Interviewer: The target is a DUF2384 domain-containing protein from Chromatiales: MTLAVATNNASKDKAMVLAKALFNAGRGLGLSQTLIGRIVGKNRSTITRSGVDPESQNGQLALLLVRCYRSLYALMDGNEEQMKHWMHTPNRHTGGIPAEQMLSVAGLVHVYDYLEAIRGKV

The starting nanobody, numbered sequentially, is: EVQLQESGGGLVQAGGSLRLSCAASGSIFRGNLAGWYRQAPGKQREVVAVIMEFLPGSYVDSVKGRFTISRDNAKNTVYLQMNSLKPEDTAVYYCNVYPKNRFFGVEWGKGTLVTVSS

Computed backbone of the complex, before any changes:
């Protein structure tokens, strides 16, 4: 009983930490919380109330988005204006507008792979 | 260390079909995002299709309606059914998987060559 409750609270803590990181990434990338919900497949209000479990499918998508934010942040030396511009401007290297491409799982993976490739080249 | 082995490629005429298979040396596909990628001569490797355990496959526009990704967790295998093949589908095809809590895929396999003649 006590151990099961403690384990459940620890899982909820991780889910709320990921939710906070996810919304912070969205703010930095110029993505609304509603759009974030569409990308990860979990309603905005549910994310706020219950978080996003890192071990779930929604959590895996959330982690990819957070990683995109961190990679872009590093590439643009933390310049949020440049990051938001990049996200919302047609990009011939990714083949579209990154913020729109992320609305599908294939598009999110595509953008993620691009950012990791240019960051990992150094 | 997980190894991936792609198979099922070959030479096919335009309009034809092929089914690709990706076998993993370990139990890595269950619960993880997996995908098929291709690399045409002189081009960068690009995602073609991805699948999660409980969602329909997701596809890039150039293959929507022609390709179907599927998985068999019991066999540690991911498949790509390719129909209505076009010469522009000619490439080496690779699979990969993103393990949970990792931000990069596993080591790439050798791939399987698909050649579509006009």
């Amino acid at each position: 009983m006590t151990l099961a409750v403690a384990t459940n609270n620890a899982s909820k803590d991780k889910a709320m930490v990921l939710a906070k990181a996810l919304f912070n990434a969205g703010r930095g990338l110029g993505l609304s919380q509603t759009l974030i919900g569409r990308i990860v497949g979990k309603n905005r209000s549910t994310i706020t109330r219950s978080g996003v479990d890192p071990e779930s499918q929604n959590g895996q998508l959330a982690l990819l988005l957070v990683r995109c934010y961190r990679s872009l942040y590093a590439l643009m030396d933390g310049n949020e204006e440049q990051m938001k511009h990049w996200m919302h401007t047609p990009n011939r290297h990714t083949g579209g507008i990154p913020a729109e491409q992320m609305l599908s799982v294939a598009g999110l993976v595509h953008v993620y792979d691009y950012l990791e490739a240019i960051r990992g080249k150094v | 260390e997980v190894q991936l082995q792609e198979s099922g490629g070959g030479l096919v005429q335009a309009g034809g079909s092929l089914r690709l298979s990706c076998a993993a040396s370990g139990s890595i596909f269950r619960g993880n995002l997996a995908g098929w990628y291709r690399q045409a001569p002189g081009k960068q490797r690009e995602v073609v299709a991805v699948i999660m355990e409980f969602l329909p496959g997701s596809y890039v526009d150039s293959v929507k309606g022609r390709f179907t990704i599927s998985r068999d967790n019991a066999k540690n295998t991911v498949y790509l059914q390719m129909n209505s093949l076009k010469p522009e589908d000619t490439a080496v095809y690779y699979c990969n998987v993103y393990p949970k809590n990792r931000f990069f895929g596993v080591e790439w396999g050798k791939g399987t060559l698909v050649t579509v003649s006009s």

Where do they meet?

Designer: On a mostly helical target surface, where hydrophobic Leu61, Leu63, Val105, Ala106 and Val109 lie among polar Glu55, Gln57, Gln60 and Asp113. All structures and binding effects here are computed, not measured.

Interviewer: The binder's Gly31, in CDR1, grazes the target's Gln60. Does G31I leave affinity intact?

Designer: No, predicted affinity drops sharply, and no reliable pose emerges. The loop may need glycine's flexibility.

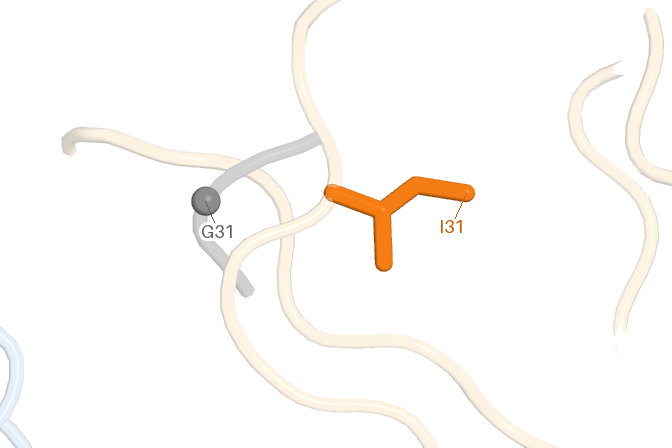
G31I, with no target residue near enough to draw; close-ups show old side chains gray, new ones orange and target residues blue. These views use one predicted model apiece and draw its polar contacts as dashes; the text goes by what most predictions agree on, which may be fewer bonds.

Interviewer: Pro56, in the binder's CDR2, has no lasting target contact. Does P56L make a better binder?

Designer: No, a much worse one, as modelled. Leucine only brushes the target's Gln57. The binder's Tyr98 gains packing against the target's Asp113, but its Leu33 and Ser58 each lose a contact. Proline probably holds the loop's shape.

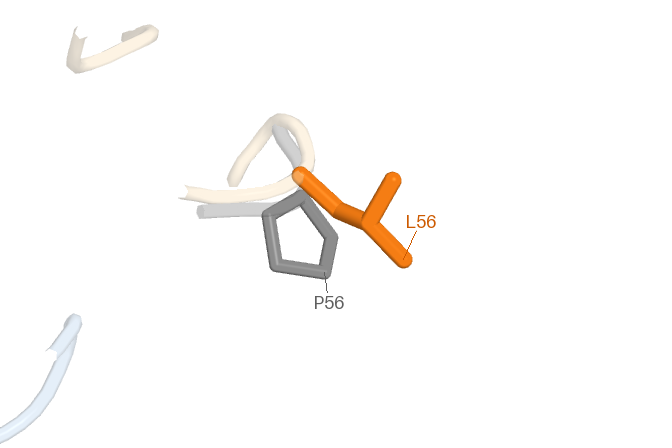
P56L, with the old binder laid onto the new pose and no target residue in range.

Interviewer: CDR2's Met52 rests against the target's Gln57, Gln60 and Leu61. How is binding affected by M52T?

Designer: Negatively, in the prediction. Threonine touches and hydrogen-bonds to Gln57 but seems too short to reach the other two. The binder's Leu33 and Glu53 also lose contacts.

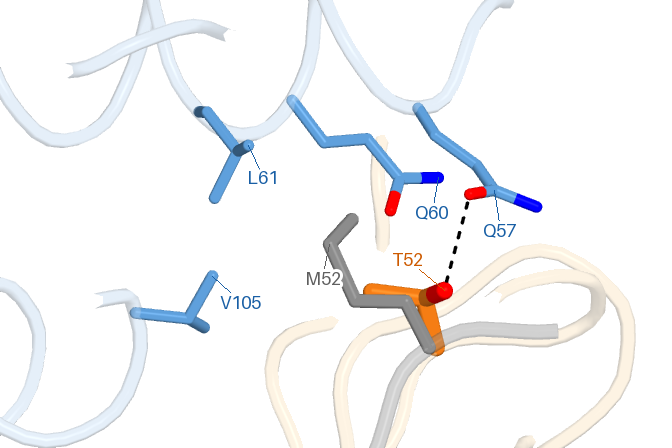
M52T with target Gln57, Gln60, Leu61 and Val105.

Interviewer: CDR1's Asn32 skims the target's Gln60. Is N32S a gain, a loss or neutral?

Designer: Neutral, as computed. Serine skims it too, suggesting a peripheral position, although the binder's Leu33 loses its backbone hydrogen bond. The starting design remains the running best.

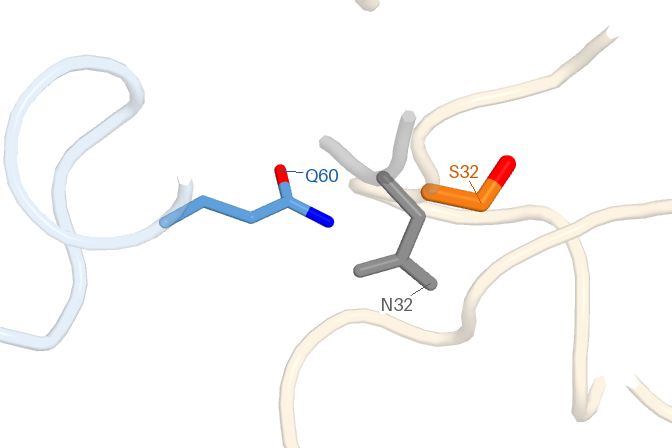
N32S with target Gln60.

Interviewer: CDR2's Val50 nestles against the target's Val105, Ala106 and Val109. Does affinity survive V50D?

Designer: No, predicted affinity falls steeply, with no dependable pose. Burying a charge against that hydrophobic patch is probably too costly.

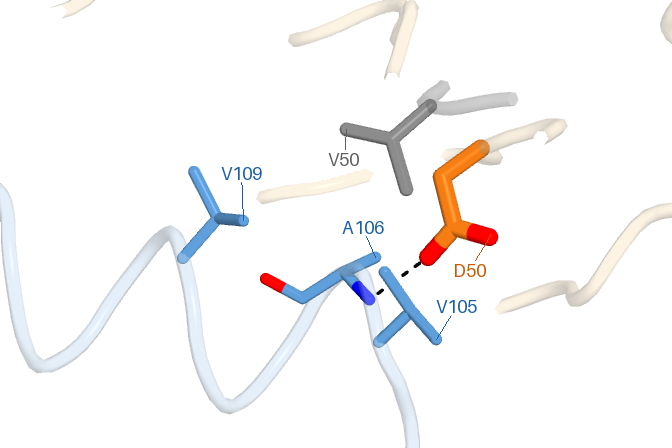
V50D with target Val105, Ala106 and Val109.

Interviewer: CDR2's Tyr59 barely reaches the target's Ala106. Does Y59Q improve the binder?

Designer: No, it's predicted to be about the same. Glutamine makes equally faint contact, so the ring apparently adds little.

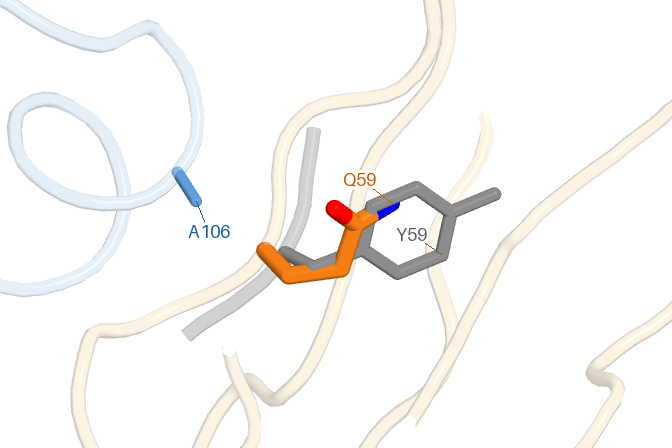
Y59Q with target Ala106.

Interviewer: CDR2's Ser58 lies against the target's Val105 and Ala106, hydrogen-bonding to their backbone. What does S58I do to binding?

Designer: It does great harm in the model, leaving no trustworthy pose. Isoleucine lacks the hydroxyl for those bonds and probably crowds the spot.

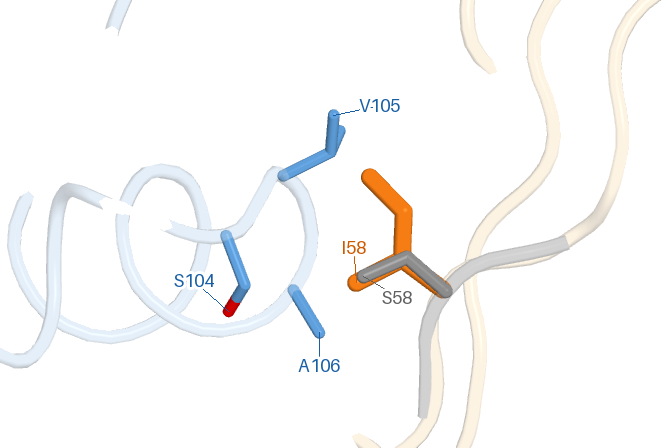
S58I laid onto the earlier pose, with target Ser104, Val105 and Ala106.

Interviewer: CDR1's Leu33 touches the target's Val109, and its backbone hydrogen-bonds to the target's Gln60. How would you label L33Q?

Designer: A large predicted loss, without a convincing pose. A polar amide may sit poorly beside Val109.

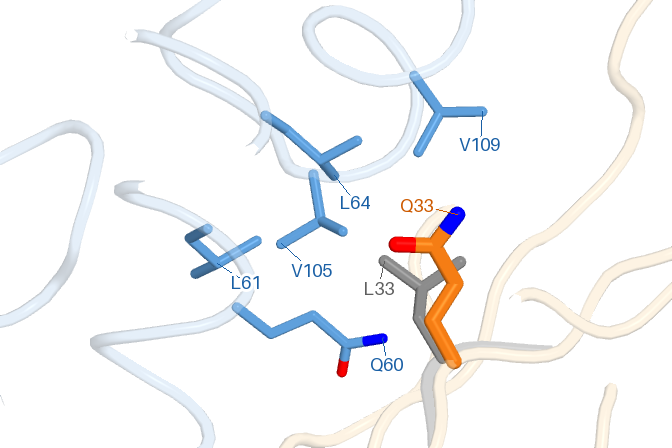
L33Q laid onto the earlier pose, with target Gln60, Leu61, Leu64, Val105 and Val109.

Interviewer: Does L33Y, replacing that same leucine, preserve affinity?

Designer: No, computed affinity plunges, and the pose is again uncertain. Together, these substitutions suggest that both size and polarity matter here.

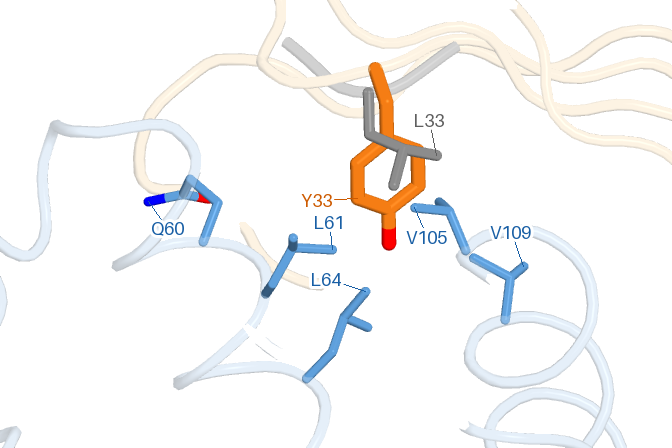
L33Y with target Gln60, Leu61, Leu64, Val105 and Val109.

Interviewer: Pro99, in the binder's CDR3, makes no consistent target contact. Does P99L give a better binder?

Designer: Yes, it's predicted to, and it becomes the running best. Leucine makes no consistent contact either, but the binder's framework Tyr37 gains a hydrogen bond to the target's Asp113. The binder's Leu33 leaves the target's Val109, and its Phe103 loses the target's Arg67 and Tyr112. Removing proline may let the loop settle differently.

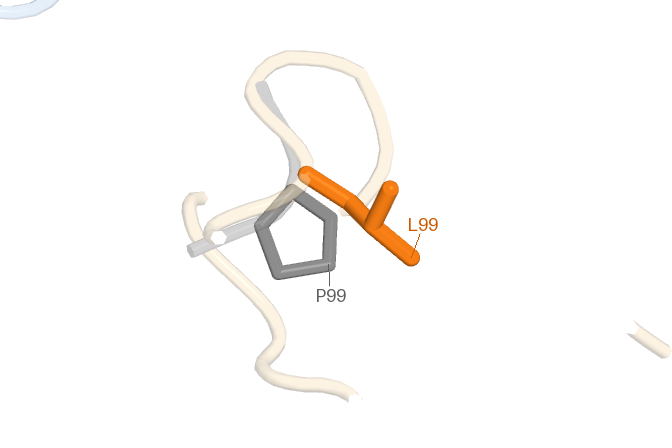
P99L, with no target residue close enough to show.

Interviewer: With P99L in place, the binder's Gly31 still grazes the target's Gln60. How does G31I affect binding now?

Designer: Very negatively, by prediction, again without a credible pose. That fits a need for glycine within CDR1 itself.

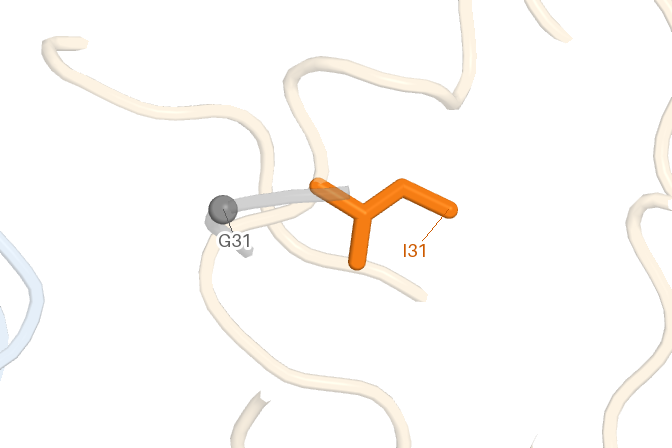
G31I laid onto the earlier pose, with no target residue in range.

Interviewer: The binder's Leu33 retains its backbone bond to the target's Gln60. Gain, loss or neutral for L33F?

Designer: A predicted loss. The ring presses against the target's Gln60, Leu64 and Val109, and the binder's Lys100 forms a salt bridge with the target's Glu55. However, the backbone bond and Tyr37's hydrogen bond disappear. The extra bulk may shift the binder.

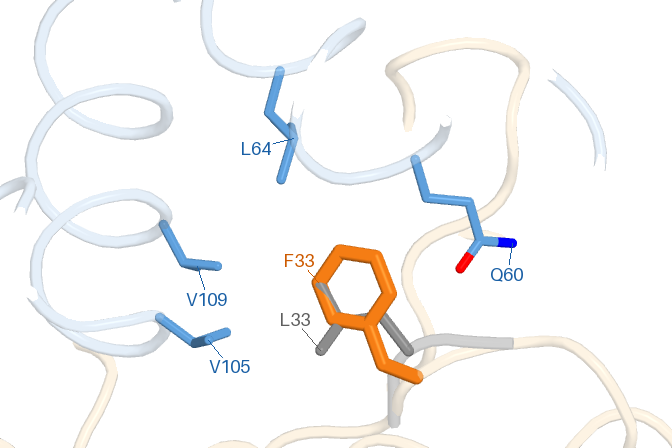
L33F with target Gln60, Leu64, Val105 and Val109.

Interviewer: CDR2's Glu53 hydrogen-bonds through its backbone to the target's Gln57. Does affinity hold with E53N?

Designer: No, modelled affinity drops. That bond persists, and the binder's Leu33 and Tyr98 gain packing, while Leu33 and Tyr37 lose hydrogen bonds and Val50 loses some packing. These mixed changes offer no clear explanation.

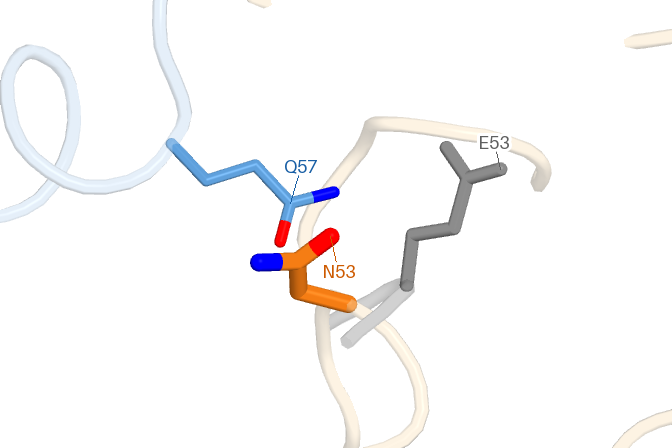
E53N with target Gln57.

Interviewer: CDR3's Tyr98 leans on the target's Tyr112 and hydrogen-bonds to its Asp113 and, through the backbone, its Gln60. Is the binder better with Y98K?

Designer: Yes, the prediction improves, so Y98K joins P99L in the running best. Lysine keeps the Tyr112 contact and forms a salt bridge with Asp113. The binder's Leu33 and Phe103 gain packing, although Leu33, Tyr37 and position 98 lose hydrogen bonds. Pairing opposite charges probably outweighs those losses.

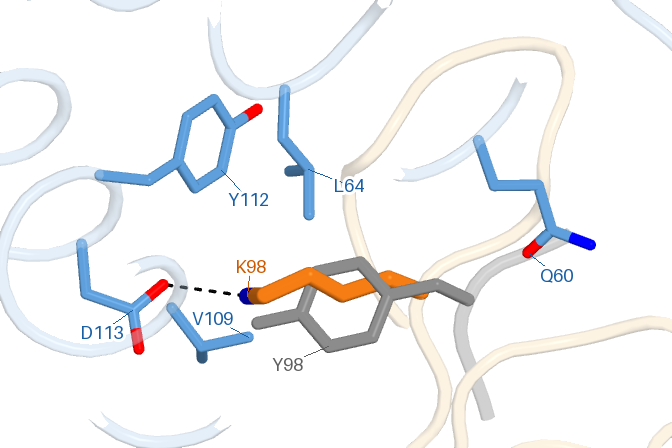
Y98K with target Gln60, Leu64, Val109, Tyr112 and Asp113.

Interviewer: The binder's Met52 still spans the target's Gln57, Gln60 and Leu61. How does binding respond to M52T on this background?

Designer: Predicted binding falls heavily. Threonine only grazes the target's Gln57 and Val105. The binder's Asn32 and Tyr37 gain hydrogen bonds, but its Phe54, Lys98 and Phe103 lose contacts. Methionine's reach again seems important.

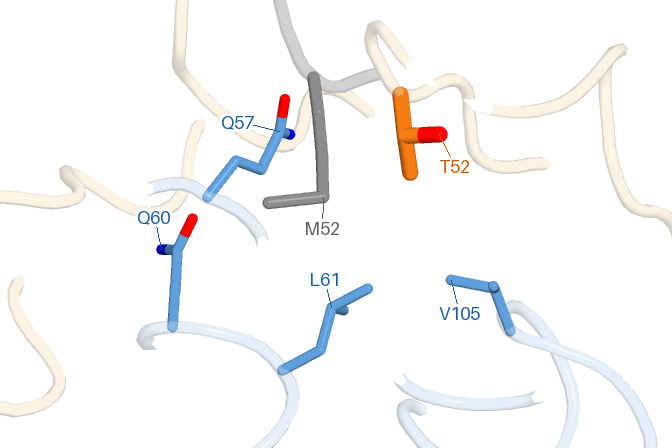
M52T with target Gln57, Gln60, Leu61 and Val105.

Interviewer: CDR3's Lys100 now lies against the target's Gln60. Which label fits K100L?

Designer: A predicted gain, carried into the running best. Leucine keeps Gln60 and adds the target's Leu63 and Leu64, likely better partners for a hydrophobic side chain than a charged one. The binder's Phe103 gives up those leucines, and its Leu33 loses packing. Meanwhile, its Tyr37 regains the target's Asp113, and its Asn101 hydrogen-bonds to the target's Glu55.

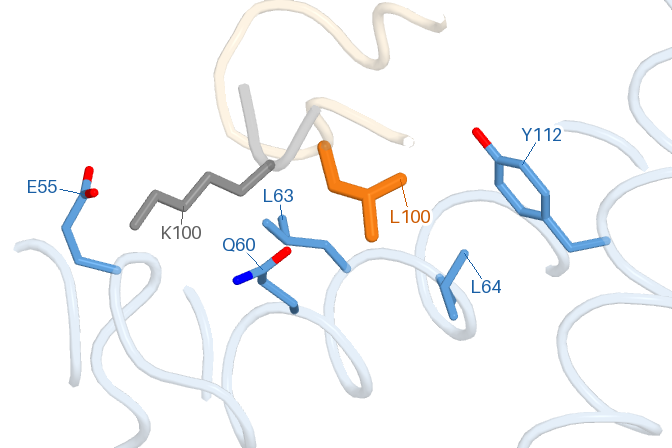
K100L with target Glu55, Gln60, Leu63, Leu64 and Tyr112.

Interviewer: The binder's Leu33 now only brushes the target's Leu64, Val105 and Val109. Does L33Y leave affinity intact here?

Designer: No, expected affinity drops sharply. Tyrosine meets Val109, but the binder's Tyr37 loses the target's Asp113, and its Lys98 loses the target's Tyr112. Even where leucine touches lightly, a ring seems to disturb its neighbors.

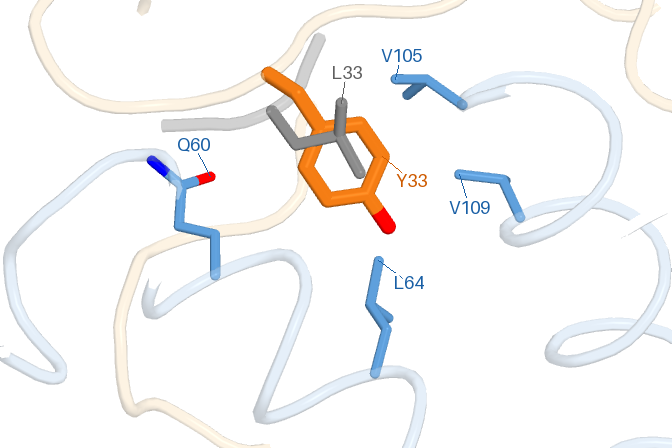
L33Y with target Gln60, Leu64, Val105 and Val109.

Interviewer: Which design is best overall?

Designer: Y98K/P99L/K100L, with a confidently modelled interface and far better predicted binding than the start: EVQLQESGGGLVQAGGSLRLSCAASGSIFRGNLAGWYRQAPGKQREVVAVIMEFLPGSYVDSVKGRFTISRDNAKNTVYLQMNSLKPEDTAVYYCNVKLLNRFFGVEWGKGTLVTVSS

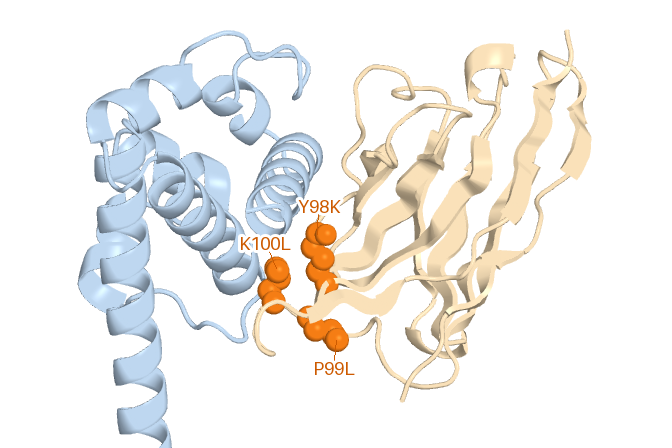
The final complex, target pale blue and binder pale orange, with substituted side chains as orange spheres.

Interviewer: What does this target want from a binder?

Designer: The predictions favor hydrophobic cover for its nonpolar patches: the binder's Val47 and Val50 over the target's Val109 region, long Met52 reaching the target's Gln60 and Leu61, and Leu100 against the target's Leu63 and Leu64. The binder's Phe104 adds packing against the target's Leu63 and Arg67.

They also favor matched polar partners. The target's Asp113 takes the binder's positive Lys98 and Tyr37's hydroxyl, its Ala106 backbone takes small Ser58, its Gln57 takes the CDR2 backbone, and its Glu55 takes Asn101.

Within the binder, they favor keeping Gly31, Leu33, Glu53 and Pro56, with leucine over proline at 99, while 32 and 59 tolerate the substitutions tried. They argue against a negative charge at 50, a short side chain at 52, hydrophobic bulk at 58, and an amide or aromatic ring at 33.